Researcher: The target is an HxlR family transcriptional regulator from Paenibacillus durus, possibly a single domain of it.

Target sequence: MKEMIILDSPTRIEECVASVNKVMFIFGGKWSLLVFGQLLNGPQRFNELRRNVGGISTKSLSDILRHFEENEIVSRVVYPTVPVSVEYSLTDKGRDLQSVLMEMGQWGGRWEN

Starting minibinder: SGEDIEKVLEKVREALKKNDYPKVSETLTEGVKELREKGVSDEDLLRLIHKIFSEVMDNMLKN

This is the structural model for those sequences.
Amino acid sequence: MKEMIILDSPTRIEECVASVNKVMFIFGGKWSLLVFGQLLNGPQRFNELRRNVGGISTKSLSDILRHFEENEIVSRVVYPTVPVSVEYSLTDKGRDLQSVLMEMGQWGGRWEN
Amino acid sequence: SGEDIEKVLEKVREALKKNDYPKVSETLTEGVKELREKGVSDEDLLRLIHKIFSEVMDNMLKN
């Protein structure tokens, strides 16, 4: 039995603070949230995402996807089709963020009344 | 104390007006740590954190 196995067991408070900080770091505005929401529906190609989000510029979408990739929220999958096709999908880390957002929304609903 | 909680919230709101999310993150993290050290209950801390999250989400959707 070794106390060295004790990785932090974050308290409930520490978990909540970390979750809010993660949201702020990953999502810097409404476009990031909307792109994330579209990817919850499944993998999409760049032009599908741009159409489905509606109103987002190509540059903004590209920047958001790069940011999501750099933070392991999204992965690019390349298919050997002719022409080559590329899809963006949520990673397991990205799907964990969905759980965080859902939990916070439910918690807020319980306390607004 | 509730006065200490309001001071943290005020600092967060000032940062949100500037869309300074790194500052919001810093204020939240340090503020919660200081409030806990002063004996603020976990229940009151969770209410503060939720209120800050709600205001962050509202601010993001506006901007």

Modeller: All structures and binding changes here are computed predictions, and none is confirmed by measurement.

Researcher: What does R36Y do, in the binder's second helix?

Modeller: It performs about the same in silico, so the starting design remains the reference, our best so far. Arg36 rests against target Ile13, whereas tyrosine finds no lasting contact. Binder His50 also loses a hydrogen bond to the backbone of target Gly108. Neither loss appears costly.

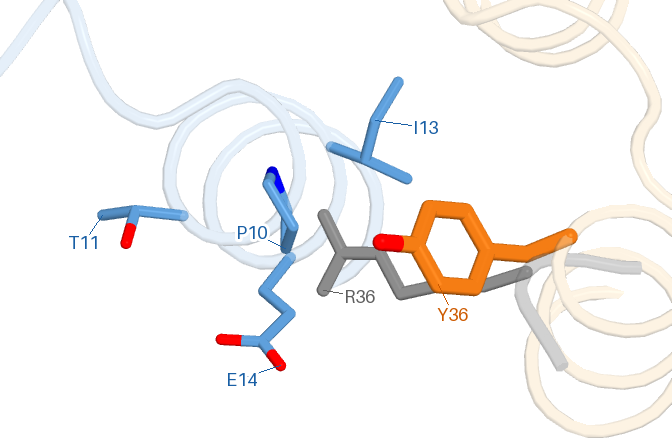
R36Y near target Thr11, Ile13 and Glu14, with the old side chain gray, the new one orange and target residues blue. Each close-up shows one of several predicted models, with close polar atoms joined by dashes; the text follows the consensus of the predictions, so the two can differ.

Researcher: And S54H, in the third helix?

Modeller: That is expected to enhance affinity, and it becomes the reference. Neither serine nor histidine touches the target consistently in this comparison, so the contacts don't explain the gain.

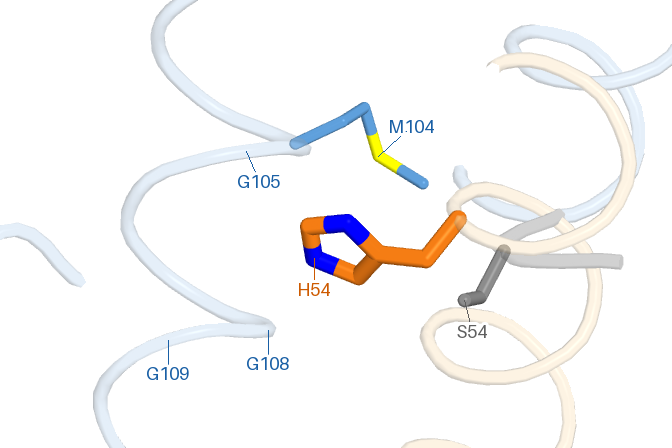
S54H with target Met104, Gly105, Gly108 and Gly109.

Researcher: What about H50R, one turn earlier?

Modeller: It is level by the score and is not kept. His50 lies against target Trp107 and Gly108, while arginine only grazes target Met104. Binder Leu46 also loses touch with Trp107, suggesting this packing is dispensable here.

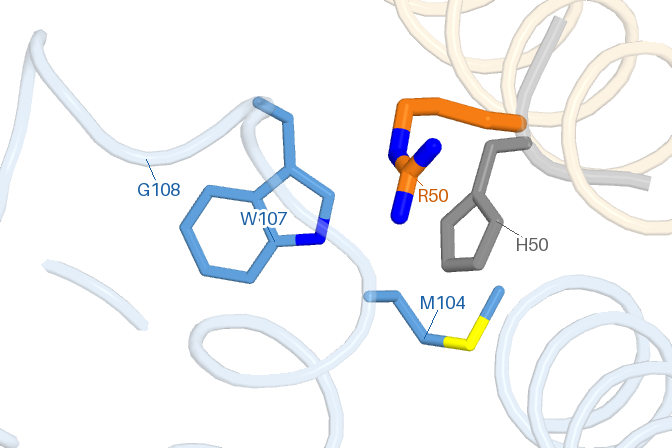
H50R with target Met104, Trp107 and Gly108.

Researcher: How does T29L fare in the second helix?

Modeller: It is computed to be strongly unfavorable, so Thr29 stays. Threonine hydrogen-bonds to target Asn21, and leucine trades that for contact with target Val17. A bulkier side chain with no hydroxyl probably sits poorly beside the polar asparagine.

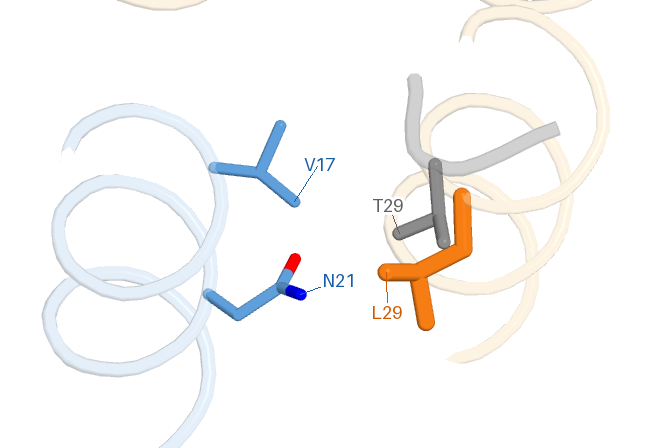
T29L with target Val17 and Asn21.

Researcher: Suppose we combine Y21K in the second helix with L46E in the third.

Modeller: The pair outperforms the reference in silico and replaces it. Tyr21 leans on target Met24, whereas lysine hydrogen-bonds to the backbone of target Phe27 and Gly28, in a loop. Leu46 touches target Arg12, Ile13, Cys16 and Trp107; glutamate keeps Ile13 and forms a salt bridge with Arg12. Both supply plausible polar partners, though their contributions can't be separated.

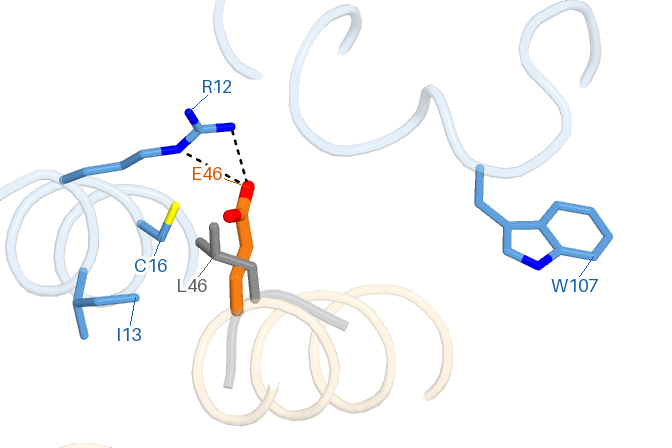
L46E with target Arg12, Ile13, Cys16 and Trp107.

Researcher: What happens with R36F, E46D and I49L together?

Modeller: This variant is far inferior by the score and is dropped. Phe36 loses arginine's contact with target Ile13 and its hydrogen bond to target Thr11. Asp46 keeps the salt bridge but leaves Ile13, as does binder Asp42. Leu49 retains isoleucine's partners, target Ile13, Cys16 and Val17. Thinner coverage of Ile13 may matter, but no single substitution can be blamed.

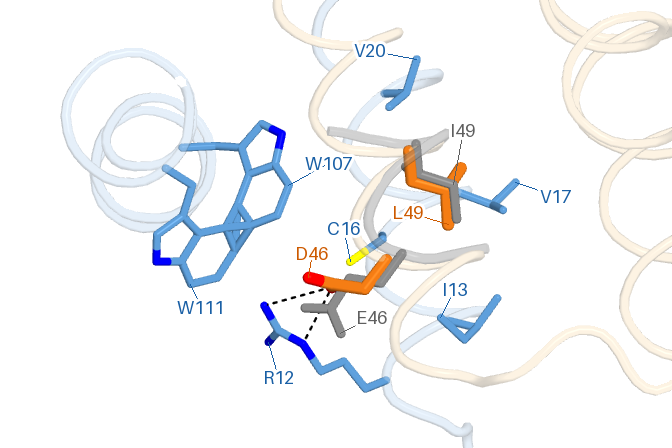
I49L and E46D with target Arg12, Ile13, Cys16, Val17 and Val20.

Researcher: And K21Y with S25A?

Modeller: Together they are expected to reduce affinity, so neither is adopted. Tyrosine returns to target Met24 and gives up lysine's bonds to the loop. Ala25 still touches target Asn21 but lacks serine's hydroxyl to bond with it. A new salt bridge from binder Arg36 to target Glu14 apparently fails to compensate.

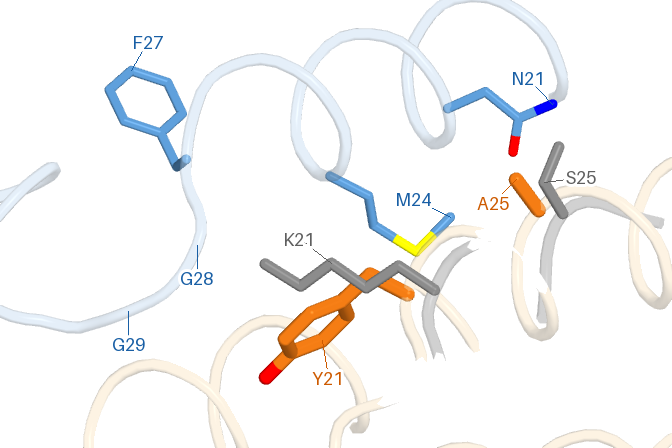
K21Y and S25A with target Asn21, Met24, Phe27 and Gly28.

Researcher: What do K21L, L28G and D42N give?

Modeller: They underperform badly in silico and are discarded. The binder has no reliable placement, so I can't describe new contacts. Leucine cannot make Lys21's side-chain hydrogen bonds, glycine removes Leu28's cover of target Val17 and Val20 and can destabilize helices, and Asn42 removes a charge beside target Ile13. Any could contribute.

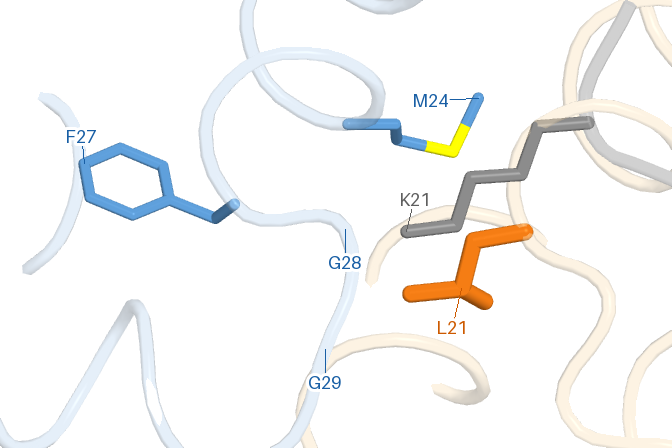
K21L with target Met24, Phe27, Gly28 and Gly29.

Researcher: Consider K21Y, H50F and H54S.

Modeller: That combination is computed to be unfavorable, and the reference stands. Phe50 lies against target Met104, Trp107 and Gly108, where histidine only skims Met104. However, Tyr21 forfeits the loop bonds, and Ser54 loses the contact His54 makes with target Gly105 in the current reference. Undoing two adopted substitutions may mask any benefit from phenylalanine.

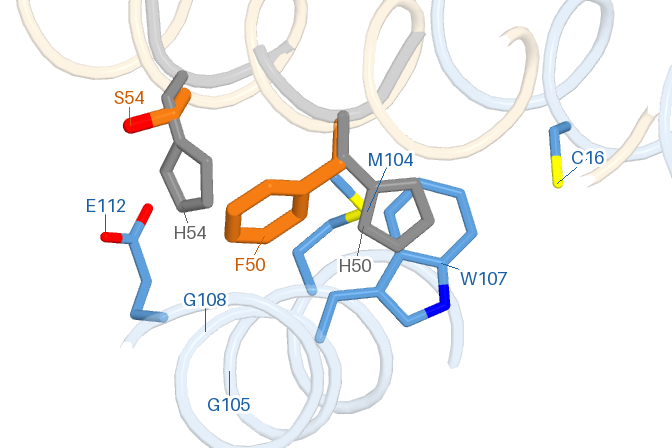
H50F and H54S with target Met104, Gly105, Trp107 and Gly108.

Researcher: How about D42W, early in the third helix?

Modeller: It is inferior by the score, so Asp42 stays. Aspartate sits against target Ile13, but the much larger tryptophan only brushes it, and binder Arg36 loses its Ile13 contact too. The ring seems to disturb the fit around that residue.

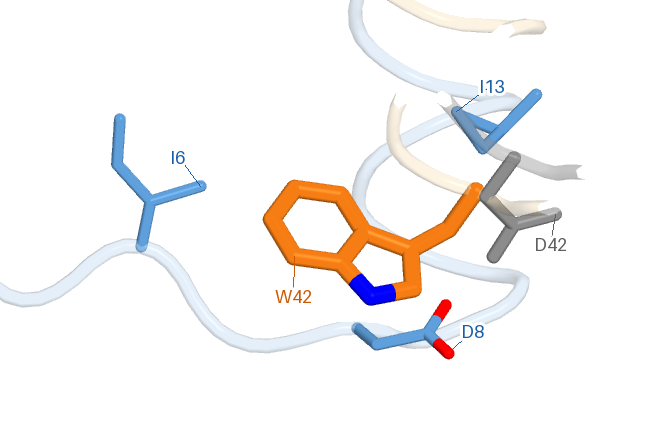
D42W with target Ile6, Asp8 and Ile13.

Researcher: What comes of K21R with V24L?

Modeller: Affinity is expected to stay about the same, and the reference is unchanged. Arginine preserves lysine's backbone bonds to target Phe27 and Gly28, while also touching target Met24 and bonding to its backbone. Leu24 meets Met24 as valine does. Either long, positive hydrogen-bond donor seems to suit this loop.

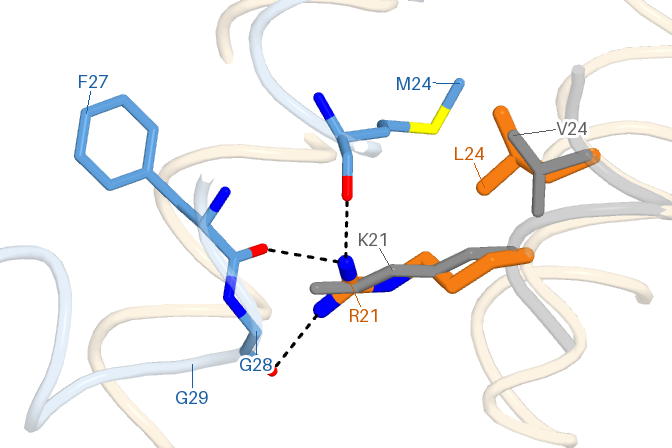
K21R and V24L with target Met24, Phe27 and Gly28.

Researcher: And V24E, S25N and E46S?

Modeller: These are computed to be highly unfavorable and are set aside. No dependable binding arrangement emerges. Glu24 puts a charge where valine meets hydrophobic target Met24, Asn25 alters a hydrogen-bond partner of target Asn21, and Ser46 cannot form a salt bridge with target Arg12. Their individual costs are unknown.

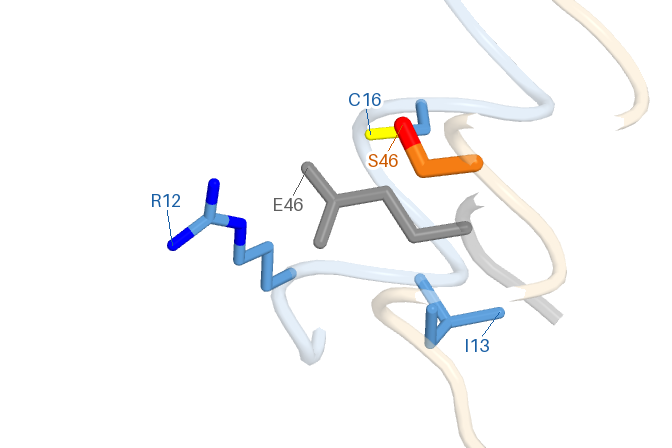
E46S with target Arg12, Ile13 and Cys16, the variant overlaid on the earlier design's pose.

Researcher: Does N63K matter, at the binder's C-terminus?

Modeller: It makes no clear difference by the score, so Asn63 remains. Both side chains only graze target Lys30, suggesting a peripheral position. Binder Lys21 loses its bond to target Gly28 without evident cost.

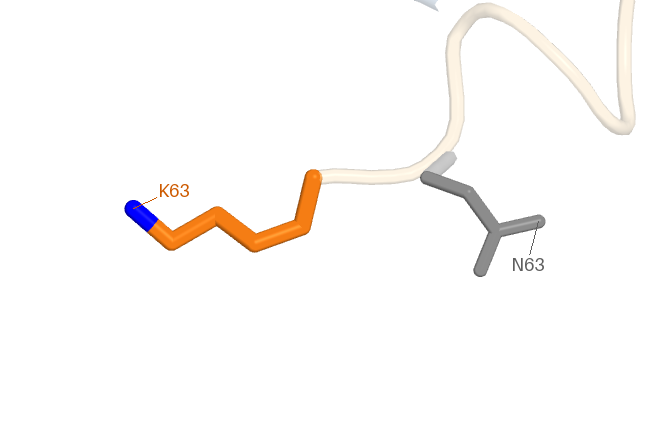
N63K with the old binder overlaid on the new pose and no target residue near enough to draw.

Researcher: What about E46D alone?

Modeller: It is computed to be roughly neutral, and Glu46 is retained. The shorter aspartate loses target Ile13 but keeps the salt bridge with target Arg12. Charge therefore seems more important than length, and this substitution alone doesn't account for the large drop with R36F and I49L.

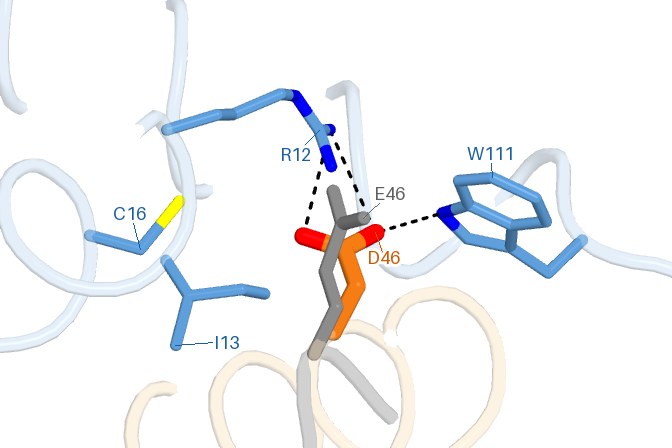
E46D with target Arg12, Ile13, Cys16 and Trp111.

Researcher: How do K21L, R36I and H50F perform?

Modeller: They are expected to reduce affinity sharply, and none is kept. The binder's position is too uncertain to assign contacts. All three replace polar side chains with hydrophobic ones, removing the donors that bond Lys21 to the target loop and Arg36 to target Thr11. That is a plausible cause, but unproven.

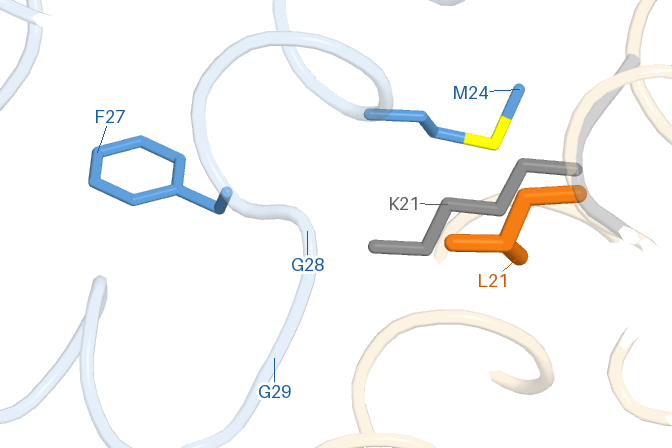
K21L beside target Met24 and loop residues Phe27, Gly28 and Gly29.

Researcher: Take T27I in the second helix, with H50R and M57I in the third.

Modeller: This variant is superior by the score and becomes the reference. Where His50 skims target Met104, Arg50 lies against Met104 and Trp111 and hydrogen-bonds to the backbone of target Glu103, despite approaching the like charge of target Arg12. Ile57 touches target Leu33 and Leu101 more lightly than methionine does, and neither Thr27 nor Ile27 engages the target steadily. H50R alone is neutral in an earlier background, so I can't credit arginine by itself.

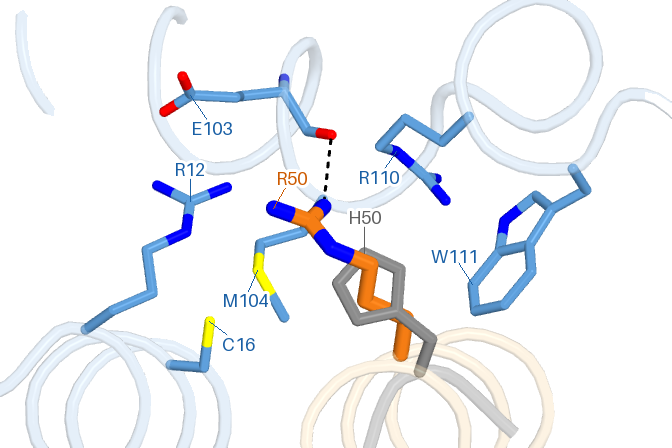
H50R with target Arg12, Glu103, Met104 and Trp111.

Researcher: What follows from K21F, K51R and L61W?

Modeller: They underperform by a wide margin in silico and are not adopted. Phe21 touches target Met24 and Gly28 but loses all of lysine's backbone bonds. Arg51 gives up lysine's faint contact with target Trp107, and Trp61 meets target Leu34 in place of Leu33, leucine's partner. The lost hydrogen bonds fit earlier results, though the bulky tryptophan could also contribute.

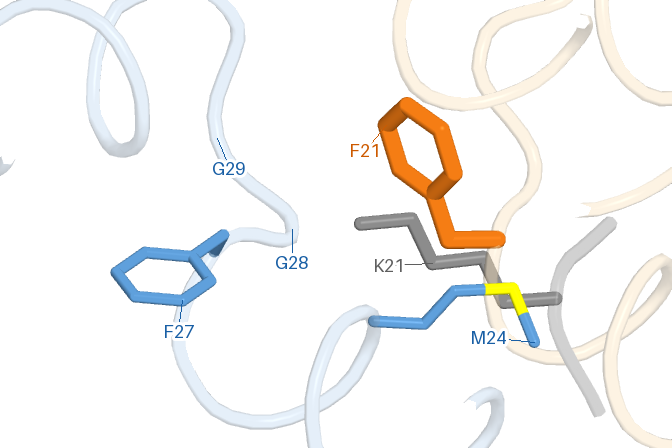
K21F with target Met24, Phe27, Gly28 and Gly29.

Researcher: And V32I, K51R and V56S?

Modeller: The computed effect is strongly unfavorable, so the reference holds. Ile32 meets target Val17 more fully than valine does, while Arg51 again leaves target Trp107. Small, polar Ser56 scarcely reaches target Met24, which Val56 covers, and binder Lys21 loses its bond to Met24's backbone. Exposing that methionine is a possible cause, but K51R occurs in both this variant and the previous one and can't be excluded.

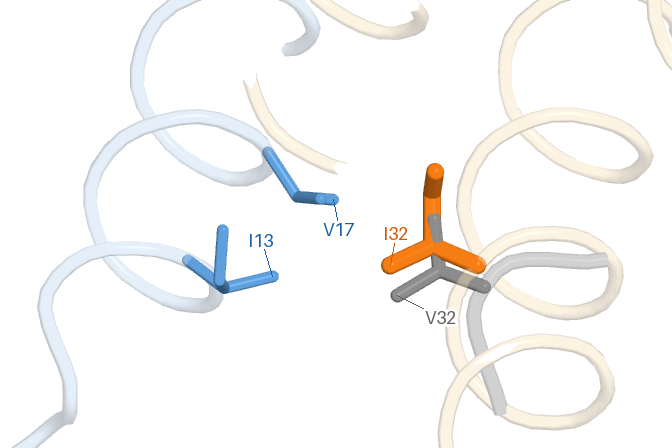
V32I with target Ile13 and Val17.

Researcher: What does M60D do, late in the third helix?

Modeller: It is expected to reduce affinity, so Met60 stays. Methionine spans target Val23, Met24, Phe27, Gly29 and Leu33. Aspartate keeps only Gly29 and Leu33, along with the backbone-to-backbone hydrogen bond to target Lys30. A short, charged side chain probably leaves this hydrophobic patch poorly covered.

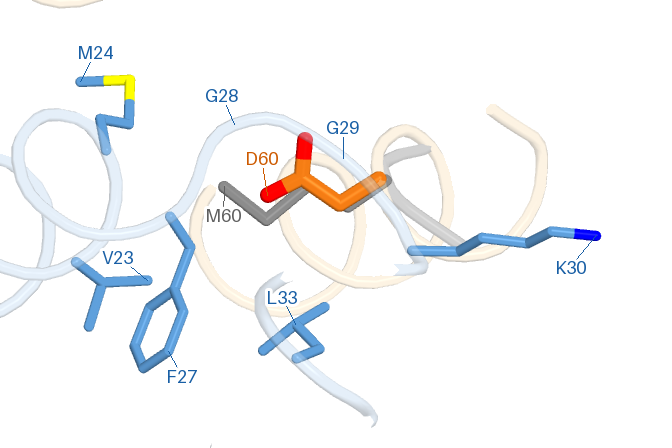
M60D with target Val23, Met24, Phe27, Gly29, Lys30 and Leu33.

Researcher: Which design is best overall?

Modeller: The one carrying Y21K, T27I, L46E, H50R, S54H and M57I. It is far superior to the start by the score, with a confidently predicted interface.

Its sequence: SGEDIEKVLEKVREALKKNDKPKVSEILTEGVKELREKGVSDEDLERLIRKIFHEVIDNMLKN

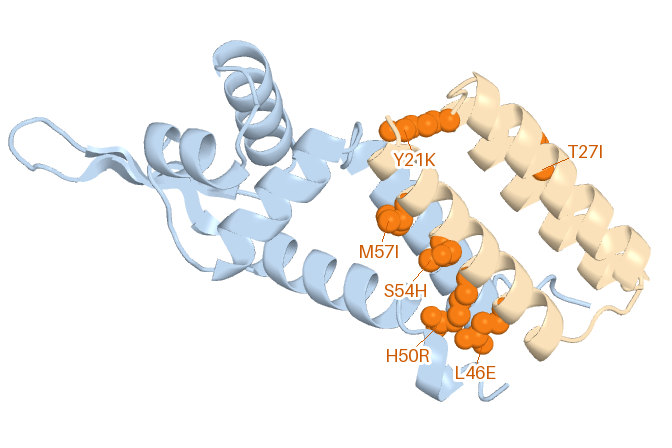
The final complex, with the target pale blue, the binder pale orange and side chains that differ from the start as orange spheres.

Researcher: What does this target want from a binder?

Modeller: The predictions favor a hydrophobic core with specific polar partners around it. Binder Leu28, Leu45, Ile49 and Phe53 cover target Ile13, Cys16, Val17, Val20 and Met104. Binder Val24, Val56, Met60 and Leu61 cover the patch around target Met24 and Leu33. Among these, only Met60 is tested alone.

At the edges, the models favor lysine or arginine at binder position 21 for the target's loop backbone, and an acid at 46 for target Arg12. They retain small hydroxyl side chains at 25 and 29 near target Asn21. Histidine outperforms serine at 54 and hydrogen-bonds to target Trp107 in the final model, while Arg50, reaching target Glu103 and Trp111, is favored only in combination.

The predictions argue against leucine at 29, tryptophan at 42 and aspartate at 60. Less certainly, because the evidence comes from combined substitutions, they disfavor aromatic or aliphatic residues at 21 and shrinking or charging the hydrophobic core.